Binder swaps at the surface of an MPN domain-containing protein

The binder covered a patch on an MPN domain-containing protein from Planctomycetota, made up of two helical stretches and the loops beside them. Nonpolar side chains filled the middle of this surface, and charged ones lined its edges. Every structure and binding outcome described here was computed rather than measured.

Target sequence: MLKLEIPNDIFADMLAQARAEAPIECCGILAGSGGRVEKLYKIANAESRNDHFMMEPEQQFAAVKDIRSASLDMLAIYHSHPETPARPSAEDIRLALTPGVVYLIVSLHGSNGGLAVKGFQIEDGNVTEVPVEVLQK

Starting binder, a 92-residue minibinder: EESLEDLAEELFEEVIEKIEEEISREGYPEEVARYFYKLIRFVAKVAEKVKNEDDIEDIIYFIQLYFGRNPNIYRFATEAVMRIFRRLRASR

One target helix presented Pro57, Gln60, Phe61, Val64 and Arg68, and faced binder residues including Phe42, Asp58 and Phe62. The target's Arg94, Leu95 and Leu97 met the binder around Glu31 and Tyr35, while binder Arg69 reached the target loop running from Ala96 to Pro99. All swaps below were in the binder, and each mutant was made from, and compared with, the best design so far.

Mutant 1. V46A+R69K left predicted affinity about the same and was not kept. Ala46 only grazed target Phe61, which the larger valine had rested against. Lys69 stayed beside target Pro99 but traded arginine's hydrogen bond to the target's Ala96 backbone for a salt bridge with its Glu123. The gains and losses may have offset each other.

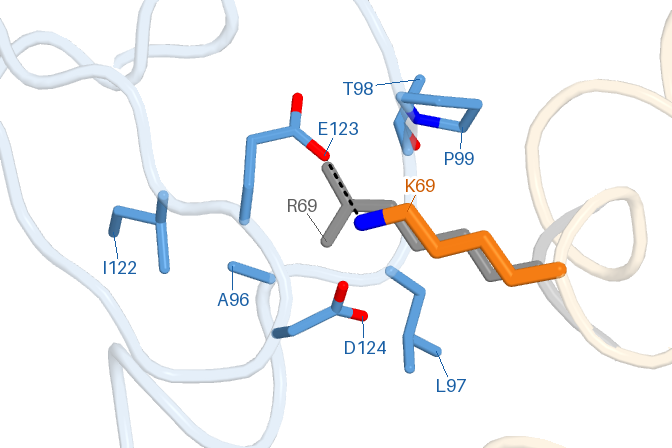
R69K near target Ala96, Pro99 and Glu123, with the old side chain in gray, the new one in orange and target residues in blue. Only one of the repeated predictions is pictured each time, with dashes for its possible hydrogen bonds; the discussion ignores those that don't recur across predictions.

Mutant 2. With I59K+R69M, predicted affinity was far lower, and the pair was dropped. The binder could not be placed confidently, so its new contacts were unknown. Lysine put a charge where Ile59 had met target Phe61, and methionine lacked the donor groups with which Arg69 had bonded to the target backbone. Either could have been responsible.

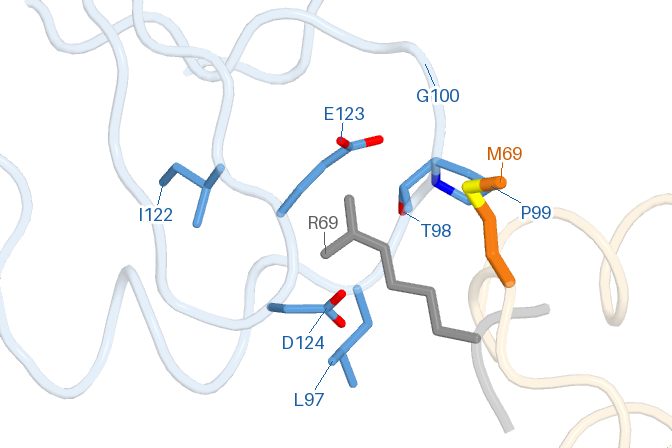
R69M beside target Leu97, Pro99 and Glu123.

Mutant 3. F42E+V81A was computed to be strongly unfavorable and was discarded. Glu42 still touched target Pro57, Glu58 and Phe61, and position 81 had no steady target contact as either residue. Among other shifts, binder Glu31 lost its salt bridge to target Arg94, and binder Tyr35 left target Leu97 while gaining a hydrogen bond to target Gln60. Contacts at the swapped positions did not explain the drop.

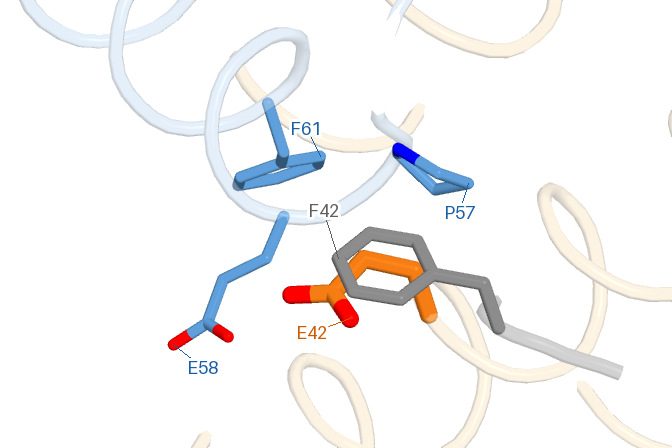
F42E with target Pro57, Glu58 and Phe61.

Mutant 4. K38E+F42E gave higher predicted affinity and became the best design so far. Glu38 lay against target Met54 as lysine had. Glu42 kept target Pro57 and Glu58 but let go of Phe61, and binder Tyr35 gained a hydrogen bond to target Gln60. Neither glutamate formed a salt bridge, so the source of the gain was unclear. Because F42E was shared with mutant 3, the earlier drop more likely involved V81A, perhaps through the binder's own packing.

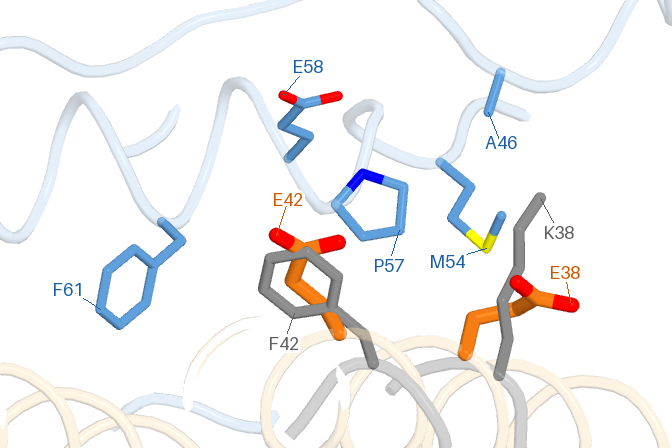
K38E+F42E facing target Met54, Pro57, Glu58 and Phe61.

Mutant 5. Predicted affinity was higher for E31D+Y66N, and both swaps were carried forward. The shorter Asp31 gave up glutamate's salt bridge to target Arg94 and only brushed target His52 and Glu91. Asn66 preserved tyrosine's hydrogen bond to target Gln60 without the bulky ring. Binder Asp58, Leu65 and Arg69 gained contacts with target Phe61, Met74 and the Ile122 backbone, respectively, suggesting that the smaller side chains let the binder settle differently.

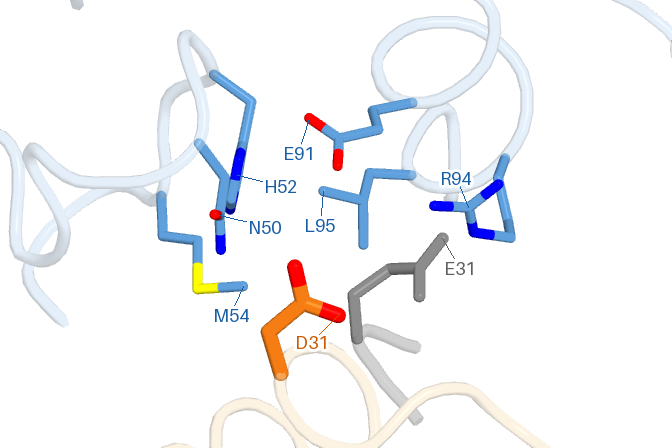
E31D among target His52, Glu91, Arg94 and Leu95.

Mutant 6. Y61I+Q64I was computed to be unfavorable and was set aside. Ile61 retained tyrosine's contacts with target Val64 and Arg68, and Ile64 sat more fully against target Pro99 than glutamine had. However, binder Phe62 lost target Val64, and binder Arg69 lost its bond to the target's Ile122 backbone. Two β-branched side chains may have shifted the helix, outweighing new contacts at binder Asp31 and Tyr35.

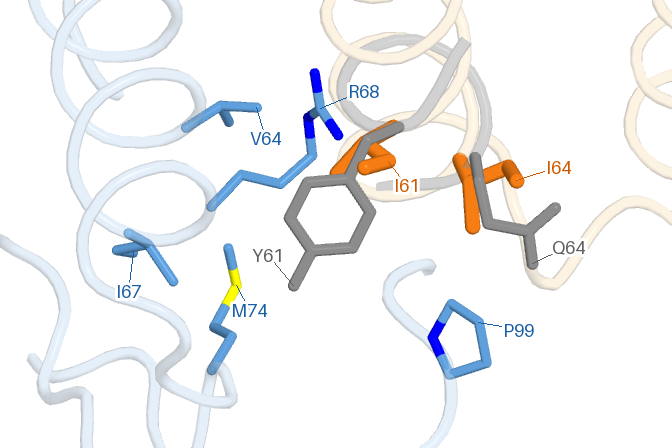
Y61I+Q64I with target Val64, Arg68 and Pro99.

Mutant 7. For G68S+R69K, predicted affinity was higher, making this the best design so far. Ser68, like glycine, hardly reached target Pro99. Arg69 had bonded to the target backbone at Ile122, whereas Lys69 did so at both Ala96 and Ile122, lay along target Leu97 and Pro99, and formed a salt bridge with target Glu123. An ammonium group suits such a cluster of oxygens. Since R69K had brought no net gain in mutant 1, Ser68 or the intervening swaps may have mattered too.

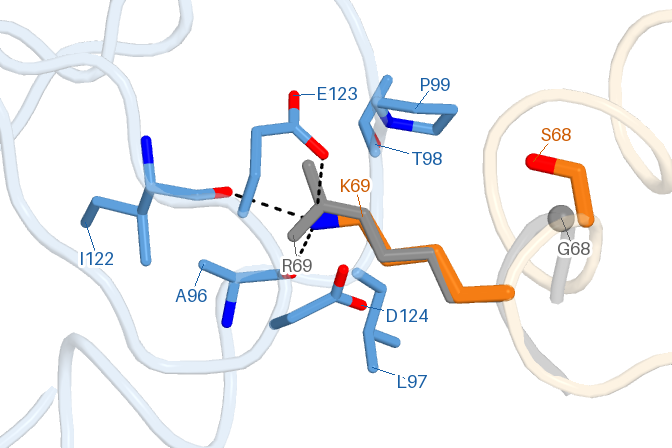
G68S+R69K near target Ala96, Leu97, Pro99, Ile122 and Glu123.

Mutant 8. I40T+I59V lowered predicted affinity and was not retained. Position 40 had no steady target contact before or after, and Val59 still met target Phe61. Farther away, binder Lys69 lost target Pro99 and its salt bridge to target Glu123. Trimming two isoleucines may have loosened the binder's core and moved that loop.

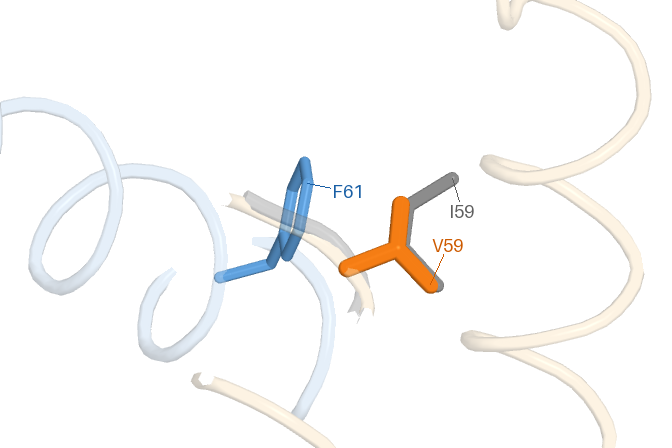
I59V next to target Phe61.

Mutant 9. R34A+Y61Q made little difference to predicted affinity, so the best design so far stood. Ala34 could not make arginine's salt bridge to target Glu47, and Gln61 kept target Val64 but lost Arg68. Both lost contacts appeared dispensable, which also argued against the missing tyrosine ring as the sole problem in mutant 6.

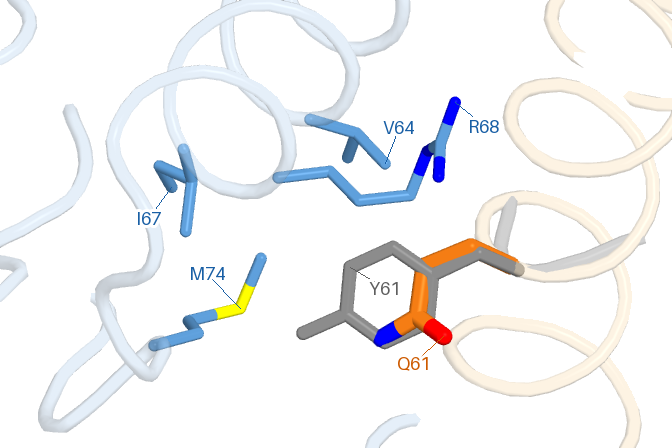
Y61Q alongside target Val64 and Arg68.

Mutant 10. N70Y+R75K was computed to be roughly neutral and was not adopted. Tyr70 reached target Leu97, where asparagine had made no steady contact, while position 75 had none as either arginine or lysine. Binder Tyr35, Phe36 and Lys69 already touched that leucine, so another ring may have had little to add.

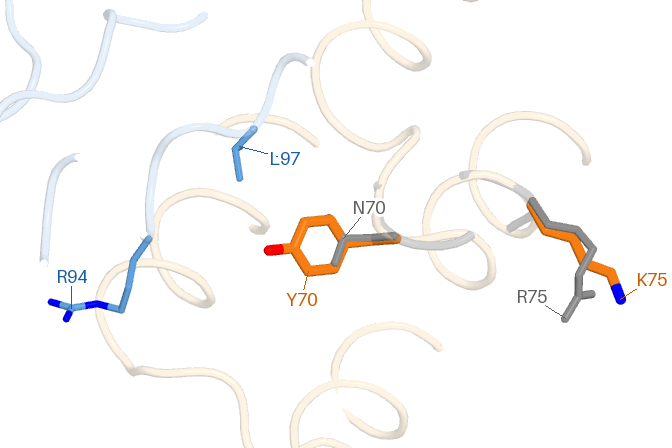
N70Y+R75K with target Arg94 and Leu97.

Mutant 11. Predicted affinity barely moved with E42Q+D58Q, and neither swap was kept. Gln42 matched glutamate's contacts with target Pro57 and Glu58. Gln58 stayed against target Phe61 and Lys65, replacing the salt bridge to target Arg68 with a hydrogen bond. Negative charge seemed unnecessary at either position, perhaps partly because binder Asp54 and Glu57 also served that arginine.

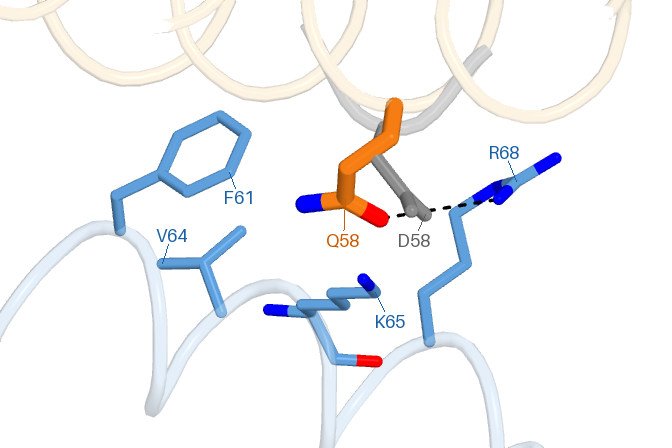
D58Q with target Phe61, Lys65 and Arg68.

Mutant 12. Y35W+E57D had about the same predicted affinity and went no further. Trp35 kept target Met54, Leu95 and Leu97 and spread onto Met55 and Pro57, but lacked tyrosine's hydrogen bond to the target's Met55 backbone. Binder Leu39 lost target Pro57, and the shorter Asp57 no longer formed a salt bridge with target Arg68. The larger ring may simply have compensated for these losses.

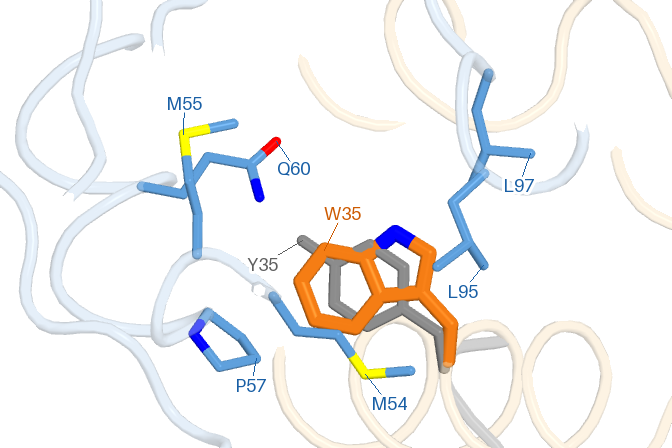
Y35W among target Met54, Met55, Pro57, Leu95 and Leu97.

Mutant 13. R34Y+V46A was computed to be neither favorable nor unfavorable, and was left out. Tyr34 exchanged the salt bridge to target Glu47 for a contact with target Met54, and Ala46 still reached target Phe61. Together with mutants 1 and 9, this suggested loose requirements at both positions.

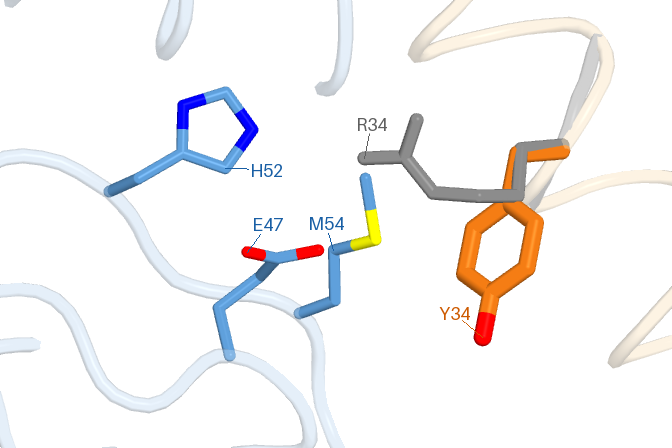
R34Y near target Glu47, His52 and Met54.

Mutant 14. E42L+D54N left predicted affinity essentially level and was not taken forward. Leu42 added target Phe61 to glutamate's contacts with target Pro57 and Glu58. Asn54 hydrogen-bonded to target Arg68 but could not keep aspartate's salt bridge. Either the nonpolar gain balanced the lost ion pair, or neither mattered much.

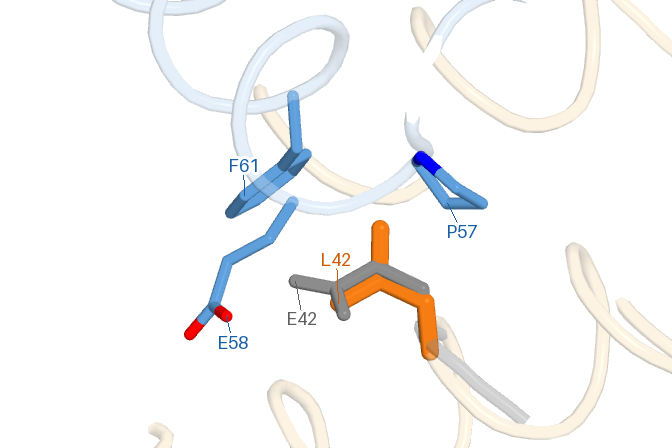
E42L against target Pro57, Glu58 and Phe61.

Mutant 15. With Y61H+L65Q, predicted affinity held about steady, and the best design so far was unchanged. His61 kept target Arg68 but lost Val64. Gln65 gave up leucine's packing against target Val64, Met74 and Thr98, yet retained the backbone hydrogen bond to Thr98. That bond does not require a particular side chain, which may explain the tolerance.

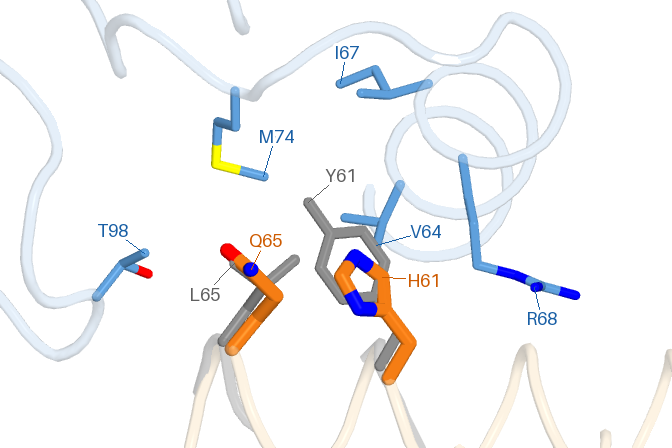
Y61H+L65Q with target Val64, Arg68, Met74 and Thr98.

Mutant 16. E57T+F62M produced far lower predicted affinity and was rejected. Thr57 touched target Arg68 without a salt bridge. Met62 remained against target Gln60 and Phe61 but did not reach Val64 as phenylalanine had. Mutant 12 had lost the same salt bridge without a net penalty, so removing the broad, rigid ring from this nonpolar patch was the likelier cause, though it was not tested alone.

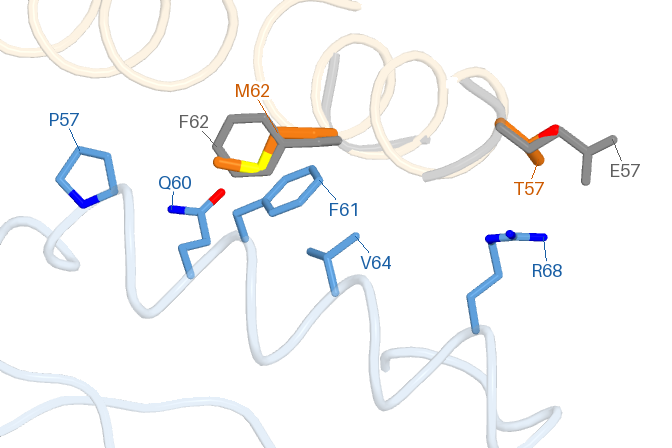
E57T+F62M with target Gln60, Phe61, Val64 and Arg68.

Mutant 17. P29Y+D58W was computed to be highly unfavorable and was dropped. Tyr29 touched target Arg94 as proline had. Trp58 lay against target Phe61, Lys65 and Arg68, but both its position and binder Asp54 lost their salt bridges to that arginine. Binder Phe62 also lost target Val64. The bulky indole may have pushed the helices apart, although removing the loop proline could also have contributed.

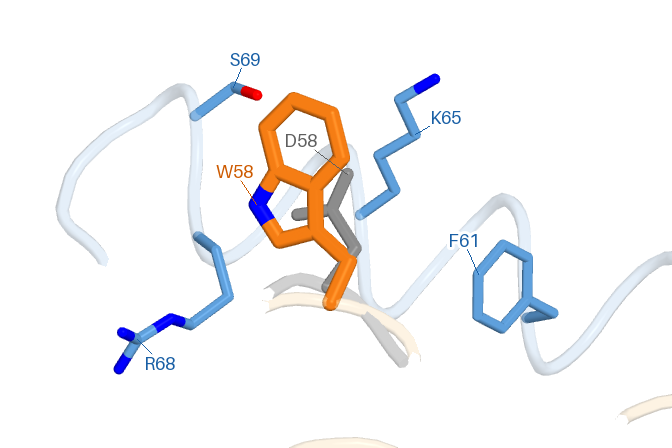
D58W beside target Phe61, Lys65 and Arg68.

Mutant 18. L39F+D58N brought no clear change in predicted affinity and was not kept. Phe39 extended leucine's contact with target Pro57 to Met54 and Gln60, while binder Tyr35 lost its bond to the target's Met55 backbone. Asn58 kept target Phe61 and Lys65 and hydrogen-bonded to Arg68 in place of the salt bridge. As with glutamine, a modest polar side chain appeared sufficient there.

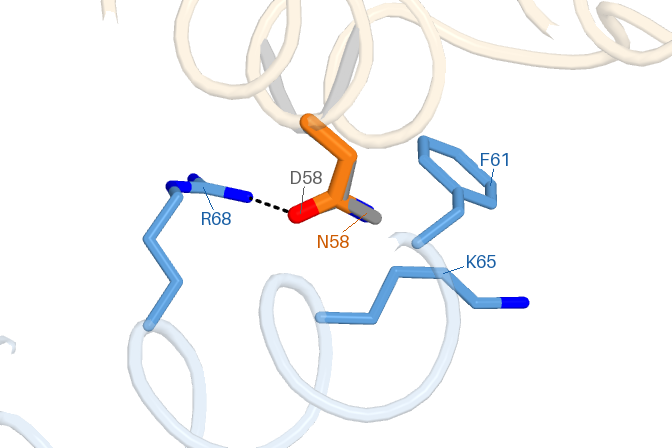
D58N next to target Phe61, Lys65 and Arg68.

Mutant 19. Y35F+I59M was computed to be about neutral and was not adopted. Lacking the hydroxyl, Phe35 lost the hydrogen bond to the target's Met55 backbone. It also left target Met54, which binder Glu38 picked up, but kept Leu95 and Leu97. Met59 met target Phe61 as isoleucine had. An aromatic ring at 35 and a sizeable nonpolar chain at 59 seemed to be enough.

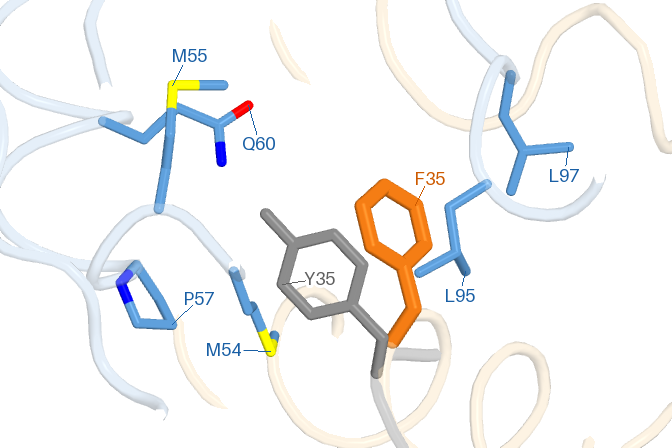
Y35F with target Met54, Met55, Leu95 and Leu97.

The best design overall was mutant 7, which carried E31D+K38E+F42E+Y66N+G68S+R69K. Its predicted affinity was far higher than that of the starting binder, and its interface was modelled with confidence. In that model, binder Asp31 did form a salt bridge with target Arg94, and binder Lys45 formed one with target Glu58.

Final sequence: EESLEDLAEELFEEVIEKIEEEISREGYPEDVARYFYELIREVAKVAEKVKNEDDIEDIIYFIQLNFSKNPNIYRFATEAVMRIFRRLRASR

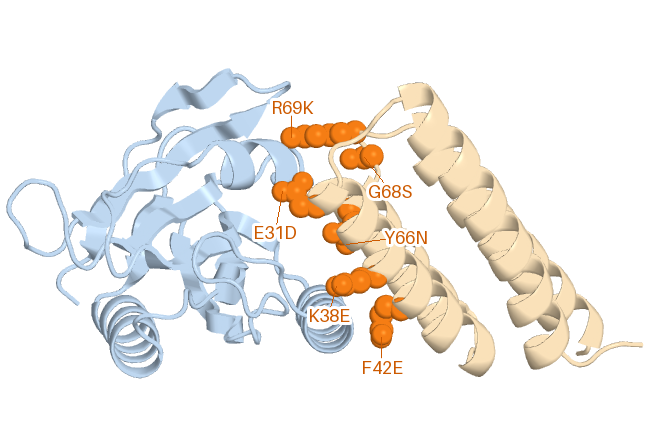
The whole final complex, with the target in pale blue, the binder in pale orange and side chains that differ from the start as orange spheres.

Because swaps came in pairs, preferences at single positions remained inferences. The predictions favored a nonpolar center, with binder Phe62 against target Gln60, Phe61 and Val64, isoleucine or methionine at binder 59 against target Phe61, and an aromatic residue at binder 35 over target Leu95 and Leu97. Around it, they favored binder Asn66 bonded to target Gln60, binder Lys69 (with Ser68) between the target's backbone oxygens and Glu123, and aspartate or an amide at binder 58 facing target Arg68. Binder positions 34, 46 and 65 appeared permissive, and 42 accepted glutamate, glutamine or leucine.

The predictions disfavored the pairs that put lysine or valine at binder 59, tryptophan at 58 or isoleucines at 61 and 64, and those that shrank Ile40 or Val81 away from the interface. Extra bulk at the margins brought no computed gain. The clearest thing to avoid was pulling binder Phe62 off target Val64 or replacing its ring, since each mutant seen to lose that contact had lower predicted affinity.